# Nanobody design review: an ATP-cone domain-containing protein

The target is an ATP-cone domain-containing protein from Lactobacillaceae.

Target sequence: MDLAKSITDAKLRVIKNDGTLIEFHPDQLRAALSEFTNNPDVIKRSEVLILTQLLSYSEIKQFDLKCIVYRTLRQLRYSKVANQYYRKKLAHEL

Starting nanobody, numbered sequentially along the chain: QVQLVESGGGLVQAGGSLRLSCAASGSISSFEAMGWYRQAPGKQREVVATSVLRSITNYADSVKGRFTISRDNDKNTVDLQMNNLKPEDTADYYCRALRFDRNGNLYDYWGQGTQVTVSS

Modelled complex:
Amino acid sequence: MDLAKSITDAKLRVIKNDGTLIEFHPDQLRAALSEFTNNPDVIKRSEVLILTQLLSYSEIKQFDLKCIVYRTLRQLRYSKVANQYYRKKLAHEL
Amino acid sequence: QVQLVESGGGLVQAGGSLRLSCAASGSISSFEAMGWYRQAPGKQREVVATSVLRSITNYADSVKGRFTISRDNDKNTVDLQMNNLKPEDTADYYCRALRFDRNGNLYDYWGQGTQVTVSS
């Protein structure tokens, strides 16, 4: 996928809550989405639109990345998937 | 089947403004994302600005505050208002649009580009 290669080539880094920087890999996003749905259309559409947003970053806080994932799922109207994602990945960080 | 056509490029002095426009032709209802990318001579193509879904916009750091992306879903157009232009903004500018069909297939369209030259 051209978007995944563009993200990998840009070497996008994620800033974890403890300040540690880790490299973002697009397959981590796909794996995270797959925890909440086995529908390949939901996974592919969500991944493409999230990666398009990430093109503008060289670094992103883990919390902001999760917010992008949640917001994108909500705007795509994948409400069940979005709610499950929020509960498992985002709620305790608020 | 779908063609993206850019317009609005040209030569402008530093500090000036240009508005790029991209129109999609063909029988298509809407795109999930549209955006502007640029490629300067000898450089890799880079994102400038994207418009995703209803109201999500993102900008490269180098253009934040100077460029504004706007999309008209009724006309399937995306515009880039470029203010306070700098020589570093000189590039070929490309429109991109993404859509999914009913079966979930992704269609990724690129325009042919419009040249922007910013003189010092």
């Amino acid at each position: 996928m051209d978007l995944a290669k563009s993200i990998t080539d840009a070497k996008l880094r994620v800033i974890k809550n403890d300040g540690t920087l880790i490299e973002f890999h697009p397959d981590q996003l796909r794996a995270a989405l797959s925890e909440f749905t086995n529908n390949p259309d939901v996974i592919k559409r969500s991944e493409v639109l999230i990666l398009t947003q990430l093109l503008s970053y060289s670094e992103i806080k883990q919390f902001d990345l999760k917010c992008i994932v949640y917001r994108t799922l909500r705007q795509l109207r994948y409400s069940k998937v979005a709610n499950q994602y929020y509960r498992k990945k985002l709620a305790h960080e608020l | 089947q779908v063609q993206l056509v850019e317009s609005g490029g040209g030569l402008v002095q530093a500090g000036g403004s240009l508005r790029l426009s991209c129109a999609a032709s063909g029988s298509i209802s809407s795109f999930e994302a549209m955006g502007w990318y640029r490629q300067a001579p000898g450089k890799q193509r880079e994102v400038v600005a994207t418009s995703v879904l209803r109201s999500i916009t993102n900008y490269a750091d180098s253009v934040k505050g100077r460029f504004t992306i706007s999309r008209d879903n009724d006309k399937n157009t995306v515009d880039l208002q470029m203010n306070n232009l700098k020589p570093e903004d000189t590039a070929d500018y490309y429109c991109r649009a993404l859509r999914f069909d009913r079966n979930g297939n992704l269609y990724d369209y690129w325009g042919q580009g419009t040249q922007v030259t910013v003189s010092s």

Every structure and binding outcome here is a computed prediction, and none is measured.

## CDR3 position 100 and the CDR2 face

The first design carries F100I and is flagged for a possible loss of predicted affinity against the starting nanobody. In CDR3, F100 rests against R45 and V48 of a target helix. Isoleucine keeps both contacts and adds a backbone hydrogen bond to R45, while binder S55 gains a hydrogen bond to target Q75. These additions apparently cannot replace the broad aromatic ring, and the starting sequence remains the working design.

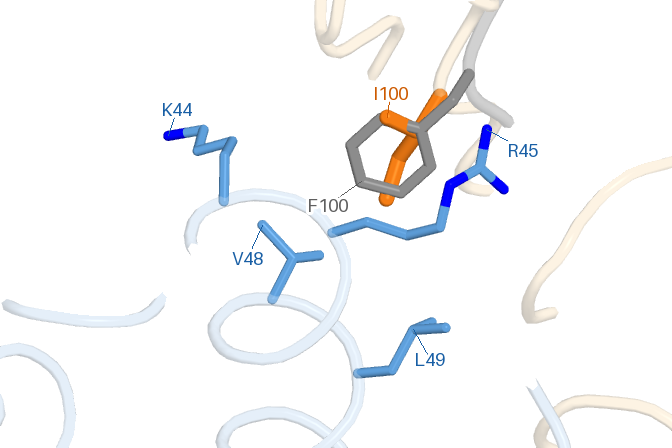
F100I, with the old side chain gray, the new one orange, and target K44, R45, V48 and L49 blue. In every panel, a dashed line is a polar contact in that particular model; the description keeps to bonds found in a majority of the models.

F100E looks like a step backward for predicted binding. Glutamate forms a salt bridge with target R45 but gives up V48, and several contacts shift elsewhere. Covering that nonpolar valine seems to matter more here than pairing with the arginine's charge.

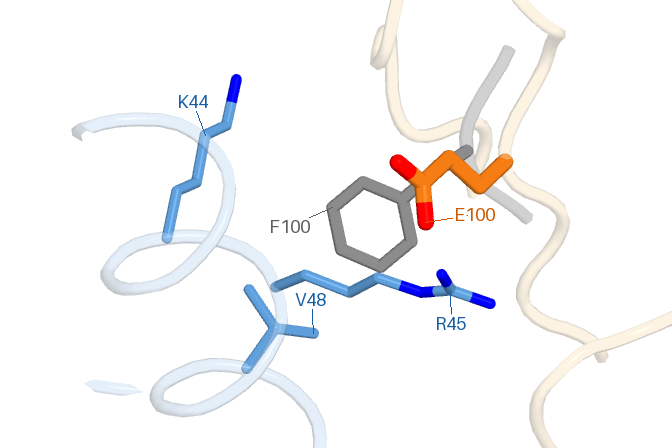
F100E beside target K44, R45 and V48.

With V52T, modelled engagement with the target fades sharply. Binder V52, in CDR2, sits against target L49, T52 and Q53, and the variant cannot be placed reliably on the target. Threonine is nearly the same shape as valine, so the likely problem is a hydroxyl where a methyl group used to pack.

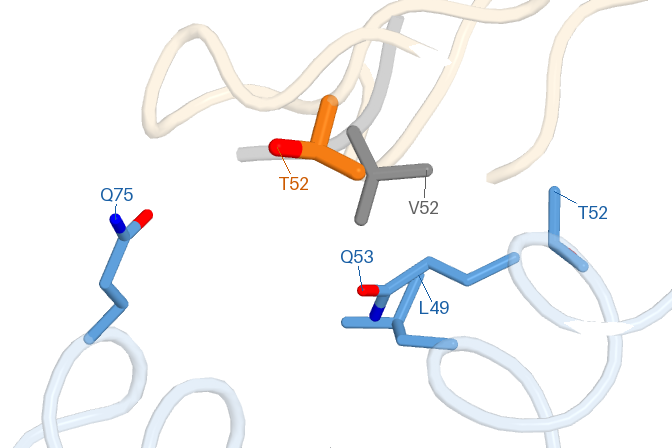
V52T laid onto the working design's pose, with target L49, T52, Q53 and Q75.

The binder bearing Y59S is predicted to outperform the working design. Tyrosine and serine at this CDR2 position both only graze target S56, but neighboring binder N58 gains a hydrogen bond to target Y57. The benefit may therefore be indirect, with serine letting its neighbor settle differently. Y59S joins the working design.

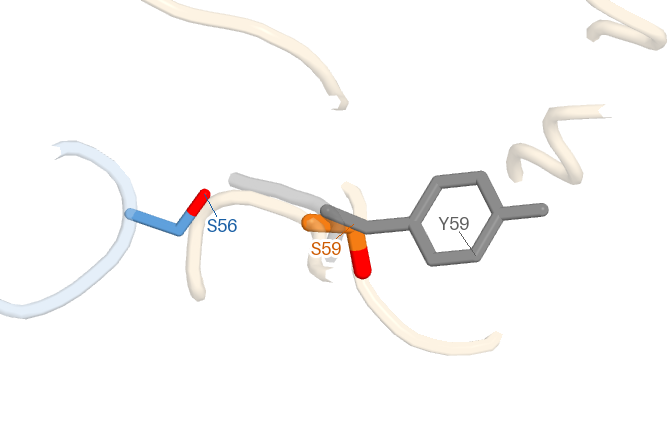
Y59S near target S56.

In the L53W design, predicted recognition of the target is much poorer. Tryptophan meets the same target residues as the CDR2 leucine: L49, T72, Q75 and L76. However, binder R54 loses its backbone hydrogen bond to target Q75, binder I56 leaves Q75, and the new bond from binder N58 disappears. The bulky ring probably displaces the loop.

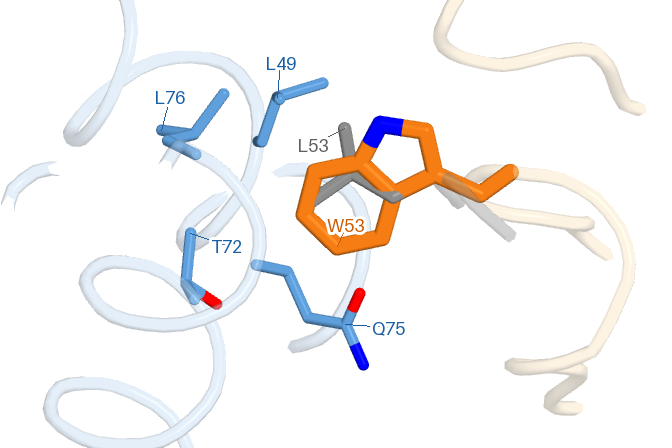
L53W among target L49, T72, Q75 and L76.

## CDR1 and the contacts along the target helices

For A33Y, computed binding worsens greatly. The CDR1 alanine lies just within reach of target L49 and T52. Tyrosine presses on T52, but binder T50 and V52 both lose their contact with it, which suggests that the ring crowds out existing packing.

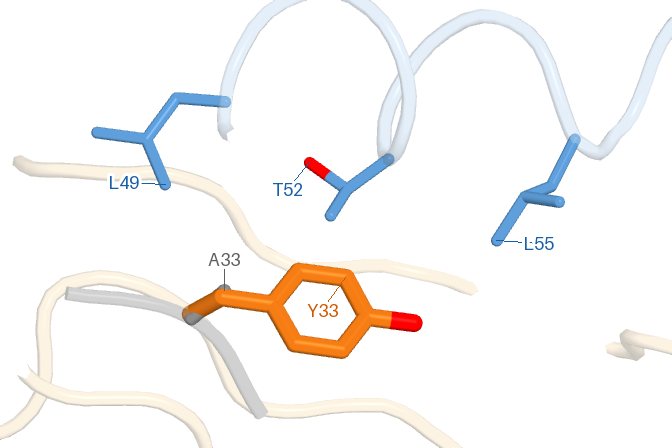
A33Y with target L49, T52 and L55.

F100D is flagged for a large predicted loss of affinity. No reliable bound arrangement emerges, so there are no new contacts to interpret. A short, charged aspartate is presumably a poor substitute for a ring lying across target R45 and V48.

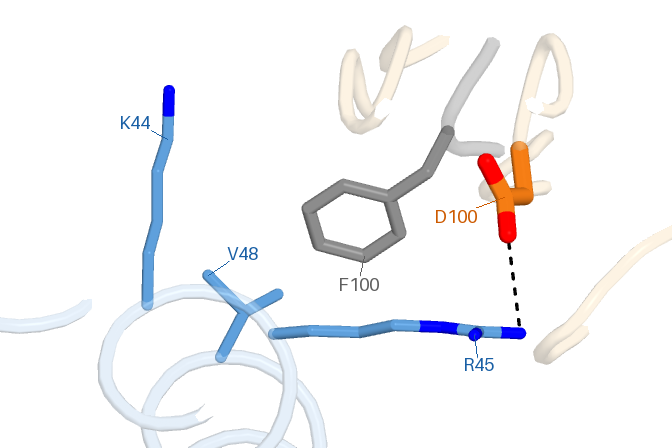
F100D with target K44, R45 and V48.

V52P looks like a major setback in the prediction. Valine's packing against target L49, T52 and Q53 gives way to an uncertain placement of the whole binder. Proline restricts the backbone and removes an amide hydrogen, either of which could distort CDR2.

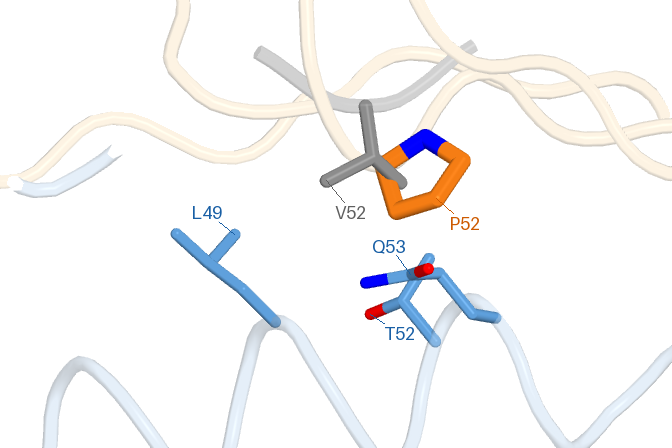
V52P superimposed on the working design's pose, beside target L49, T52 and Q53.

The V52I design's engagement is expected to weaken. Isoleucine retains valine's contacts with target L49, T52 and Q53. Binder S55 gains a hydrogen bond to target Q75, but binder R54 comes close to target R77, another positive charge. The extra carbon may nudge a closely fitted loop, although the contacts do not settle the cause.

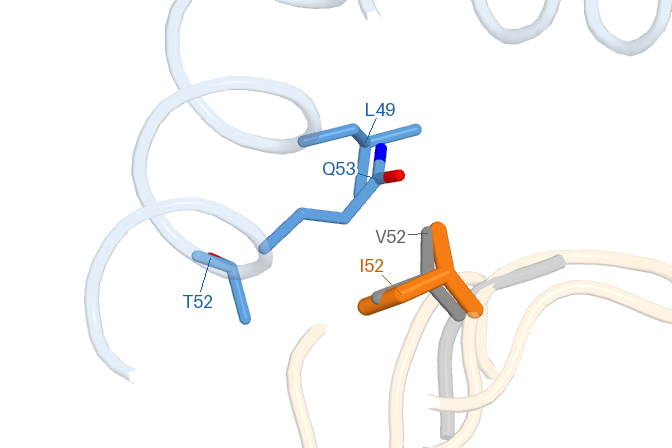
V52I against target L49, T52 and Q53.

The binder bearing I56W falls far short of the working design in predicted binding. In CDR2, I56 lies against target Q53, R71 and Q75. Tryptophan keeps the first two but trades Q75 for I68, suggesting that the larger side chain cannot fit where isoleucine does.

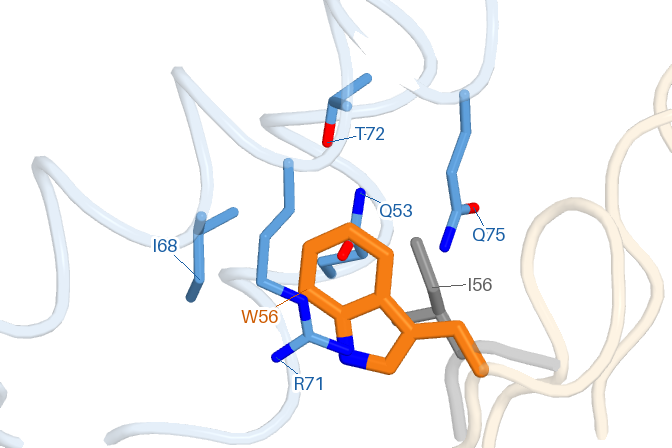
I56W amid target Q53, I68, R71, T72 and Q75.

In the V52Q design, modelled recognition is far poorer, and no dependable complex is obtained. Glutamine is longer and more polar than the valine that fits against target L49, T52 and Q53. Together with threonine, proline and isoleucine, it points to a site sensitive to both shape and polarity.

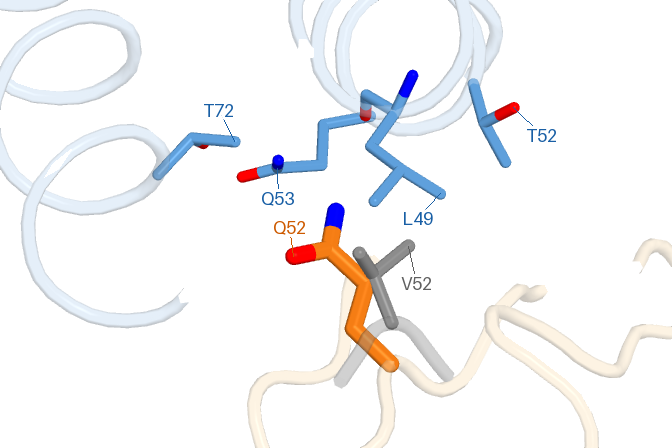
V52Q overlaid on the working design's pose, with target L49, T52, Q53 and T72.

## The CDR3 loop and the edge of CDR2

With N105D, predicted binding improves. The CDR3 asparagine has no consistent target contact, whereas aspartate brushes target K44. Attraction between opposite charges is a plausible reason, though no salt bridge is seen. The gain comes even as binder R54 approaches the like-charged target R77. The working design now carries Y59S+N105D.

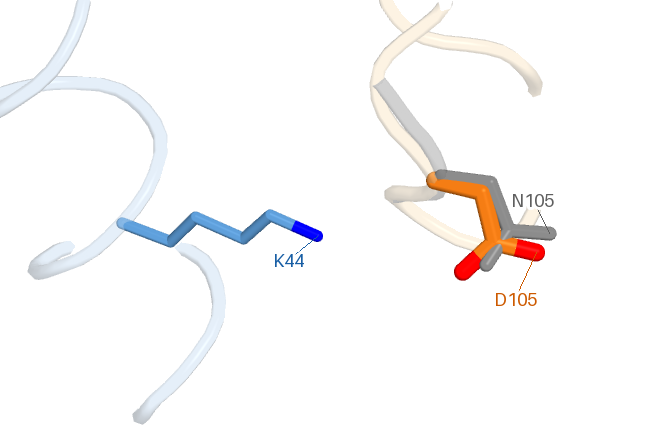
N105D near target K44.

S59H raises a flag for a possible drop in computed affinity. Histidine, like serine, makes only glancing contact with target S56, while binder R54 stops packing against target Q75. Since tyrosine also fares worse than serine, a small residue here may help position CDR2. S59 stays.

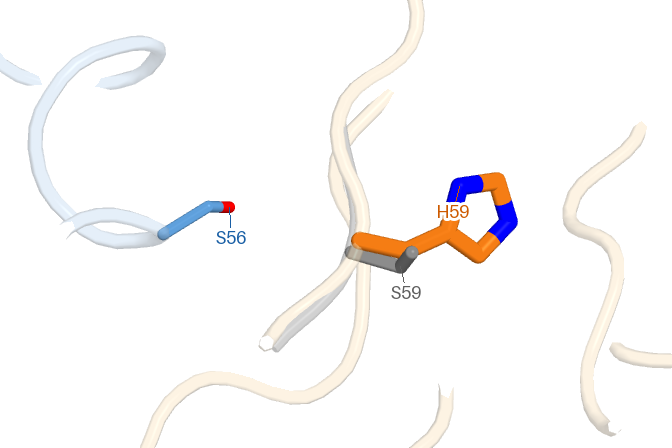
S59H next to target S56.

G104S looks like an improvement in predicted binding. The CDR3 glycine only skims target D41, K44 and R45. Serine packs against D41 and R45, hydrogen bonds to both, and adds a backbone hydrogen bond to K44. Binder S55 also gains its bond to target Q75. A small side chain that can donate and accept hydrogen bonds seems well suited to this charged patch. The working design becomes Y59S+G104S+N105D.

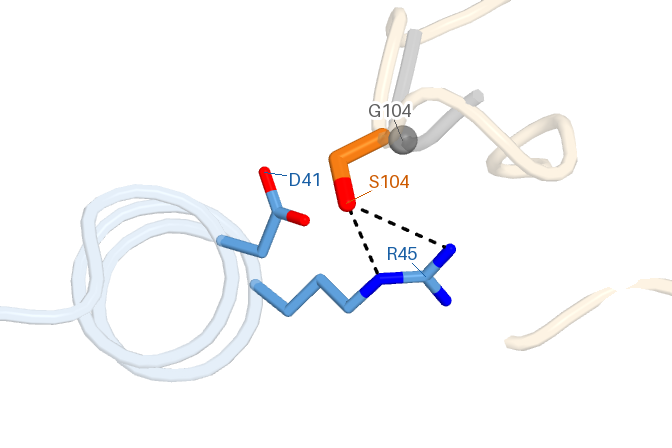
G104S with target D41 and R45.

Engagement is predicted to fall steeply with F100L. Leucine still touches target K44, R45 and V48, and some packing is gained elsewhere. Yet binder E32 loses target L49, binder Y37 loses target L55, and binder R54 loses its backbone bond to target Q75. The phenyl ring may help seat the whole binder in a way that hydrophobicity alone does not.

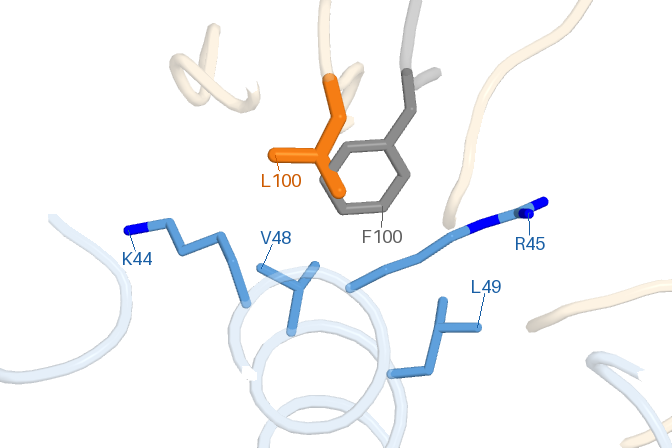
F100L beside target K44, R45, V48 and L49.

The binder bearing R102P is predicted to perform much like the working design. Either residue at this CDR3 position has only marginal contact with target R45, which may explain the tolerance. Binder S55 loses its bond to target Q75 at no evident cost. The change is not kept.

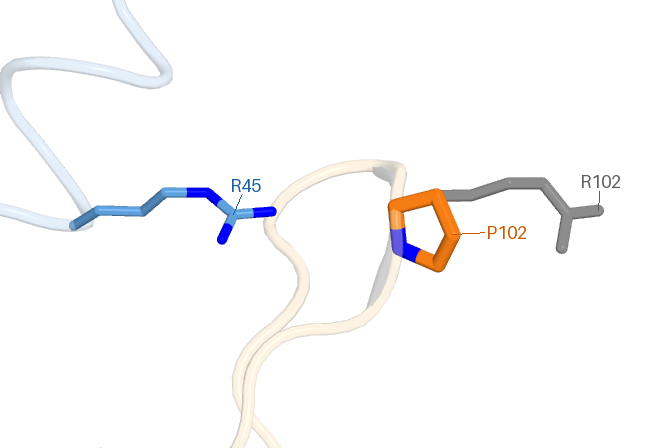
R102P near target R45.

In the R96V design, predicted recognition is about the same. At the base of CDR3, R96 packs against target M1 and hydrogen bonds to its backbone, whereas valine hardly reaches it. Binder Y37 and F100 also lose contact with target L55 and K44, respectively. New interactions may compensate: binder L98 and D108 pack against M1, and binder D105 forms a salt bridge with K44. The working design retains R96.

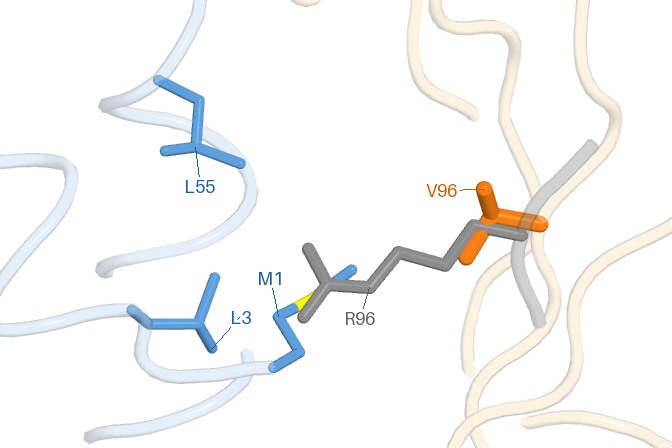
R96V with target M1, L3 and L55.

For N103A, computed binding holds. Asparagine and alanine both sit at the fringe of target D41, so this CDR3 side chain appears to contribute little. The change is not carried forward.

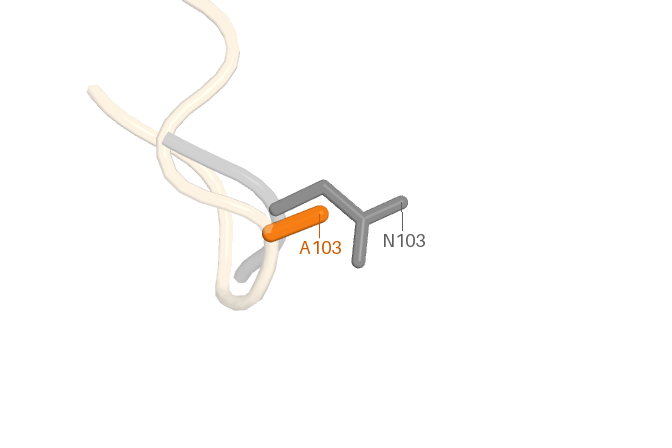
N103A, with no target residue close enough to be drawn.

## The whole interface

The best design is Y59S+G104S+N105D, predicted to bind far better than the starting nanobody, with a confidently modelled interface.

Final sequence: QVQLVESGGGLVQAGGSLRLSCAASGSISSFEAMGWYRQAPGKQREVVATSVLRSITNSADSVKGRFTISRDNDKNTVDLQMNNLKPEDTADYYCRALRFDRNSDLYDYWGQGTQVTVSS

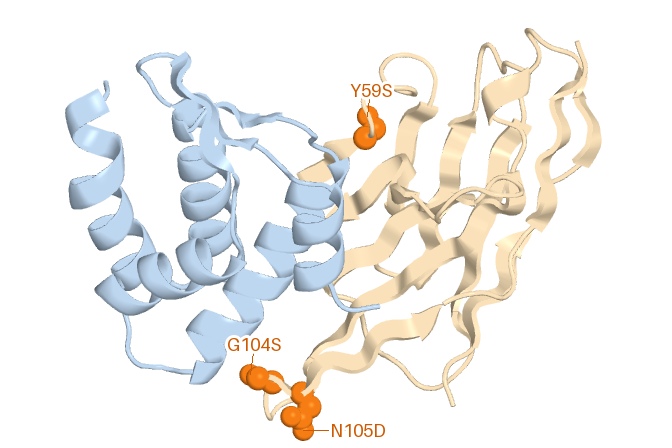
The final complex, with the target pale blue, the binder pale orange, and the side chains changed by Y59S+G104S+N105D as orange spheres.

The predictions favor closely fitted nonpolar side chains along the target's helical surface. Binder F100 covers target K44, R45 and V48, and its ring does better than the aliphatic or acidic replacements tried. In CDR2, V52, L53 and I56 cover the patch around target L49, T52, Q53 and Q75, with valine preferred at 52 and aliphatic residues over tryptophan at 53 and 56. The salt bridge from binder E32 to target R45 and the packing of framework Y37 and V47 on target L55 are present in both the starting and final designs, but no change tests them directly.

Around that core, the predictions favor small polar residues: serine at 104 for hydrogen bonds to target D41 and R45, aspartate at 105 near target K44, and serine at 59. Binder positions 96, 102 and 103 each tolerate the one replacement tried. The models argue against large rings at 33, 53 and 56, polar residues or proline at 52, and trading the ring at 100 for a charge. They also suggest checking the whole interface after each change, since a side chain can keep all its own partners while contacts elsewhere are lost.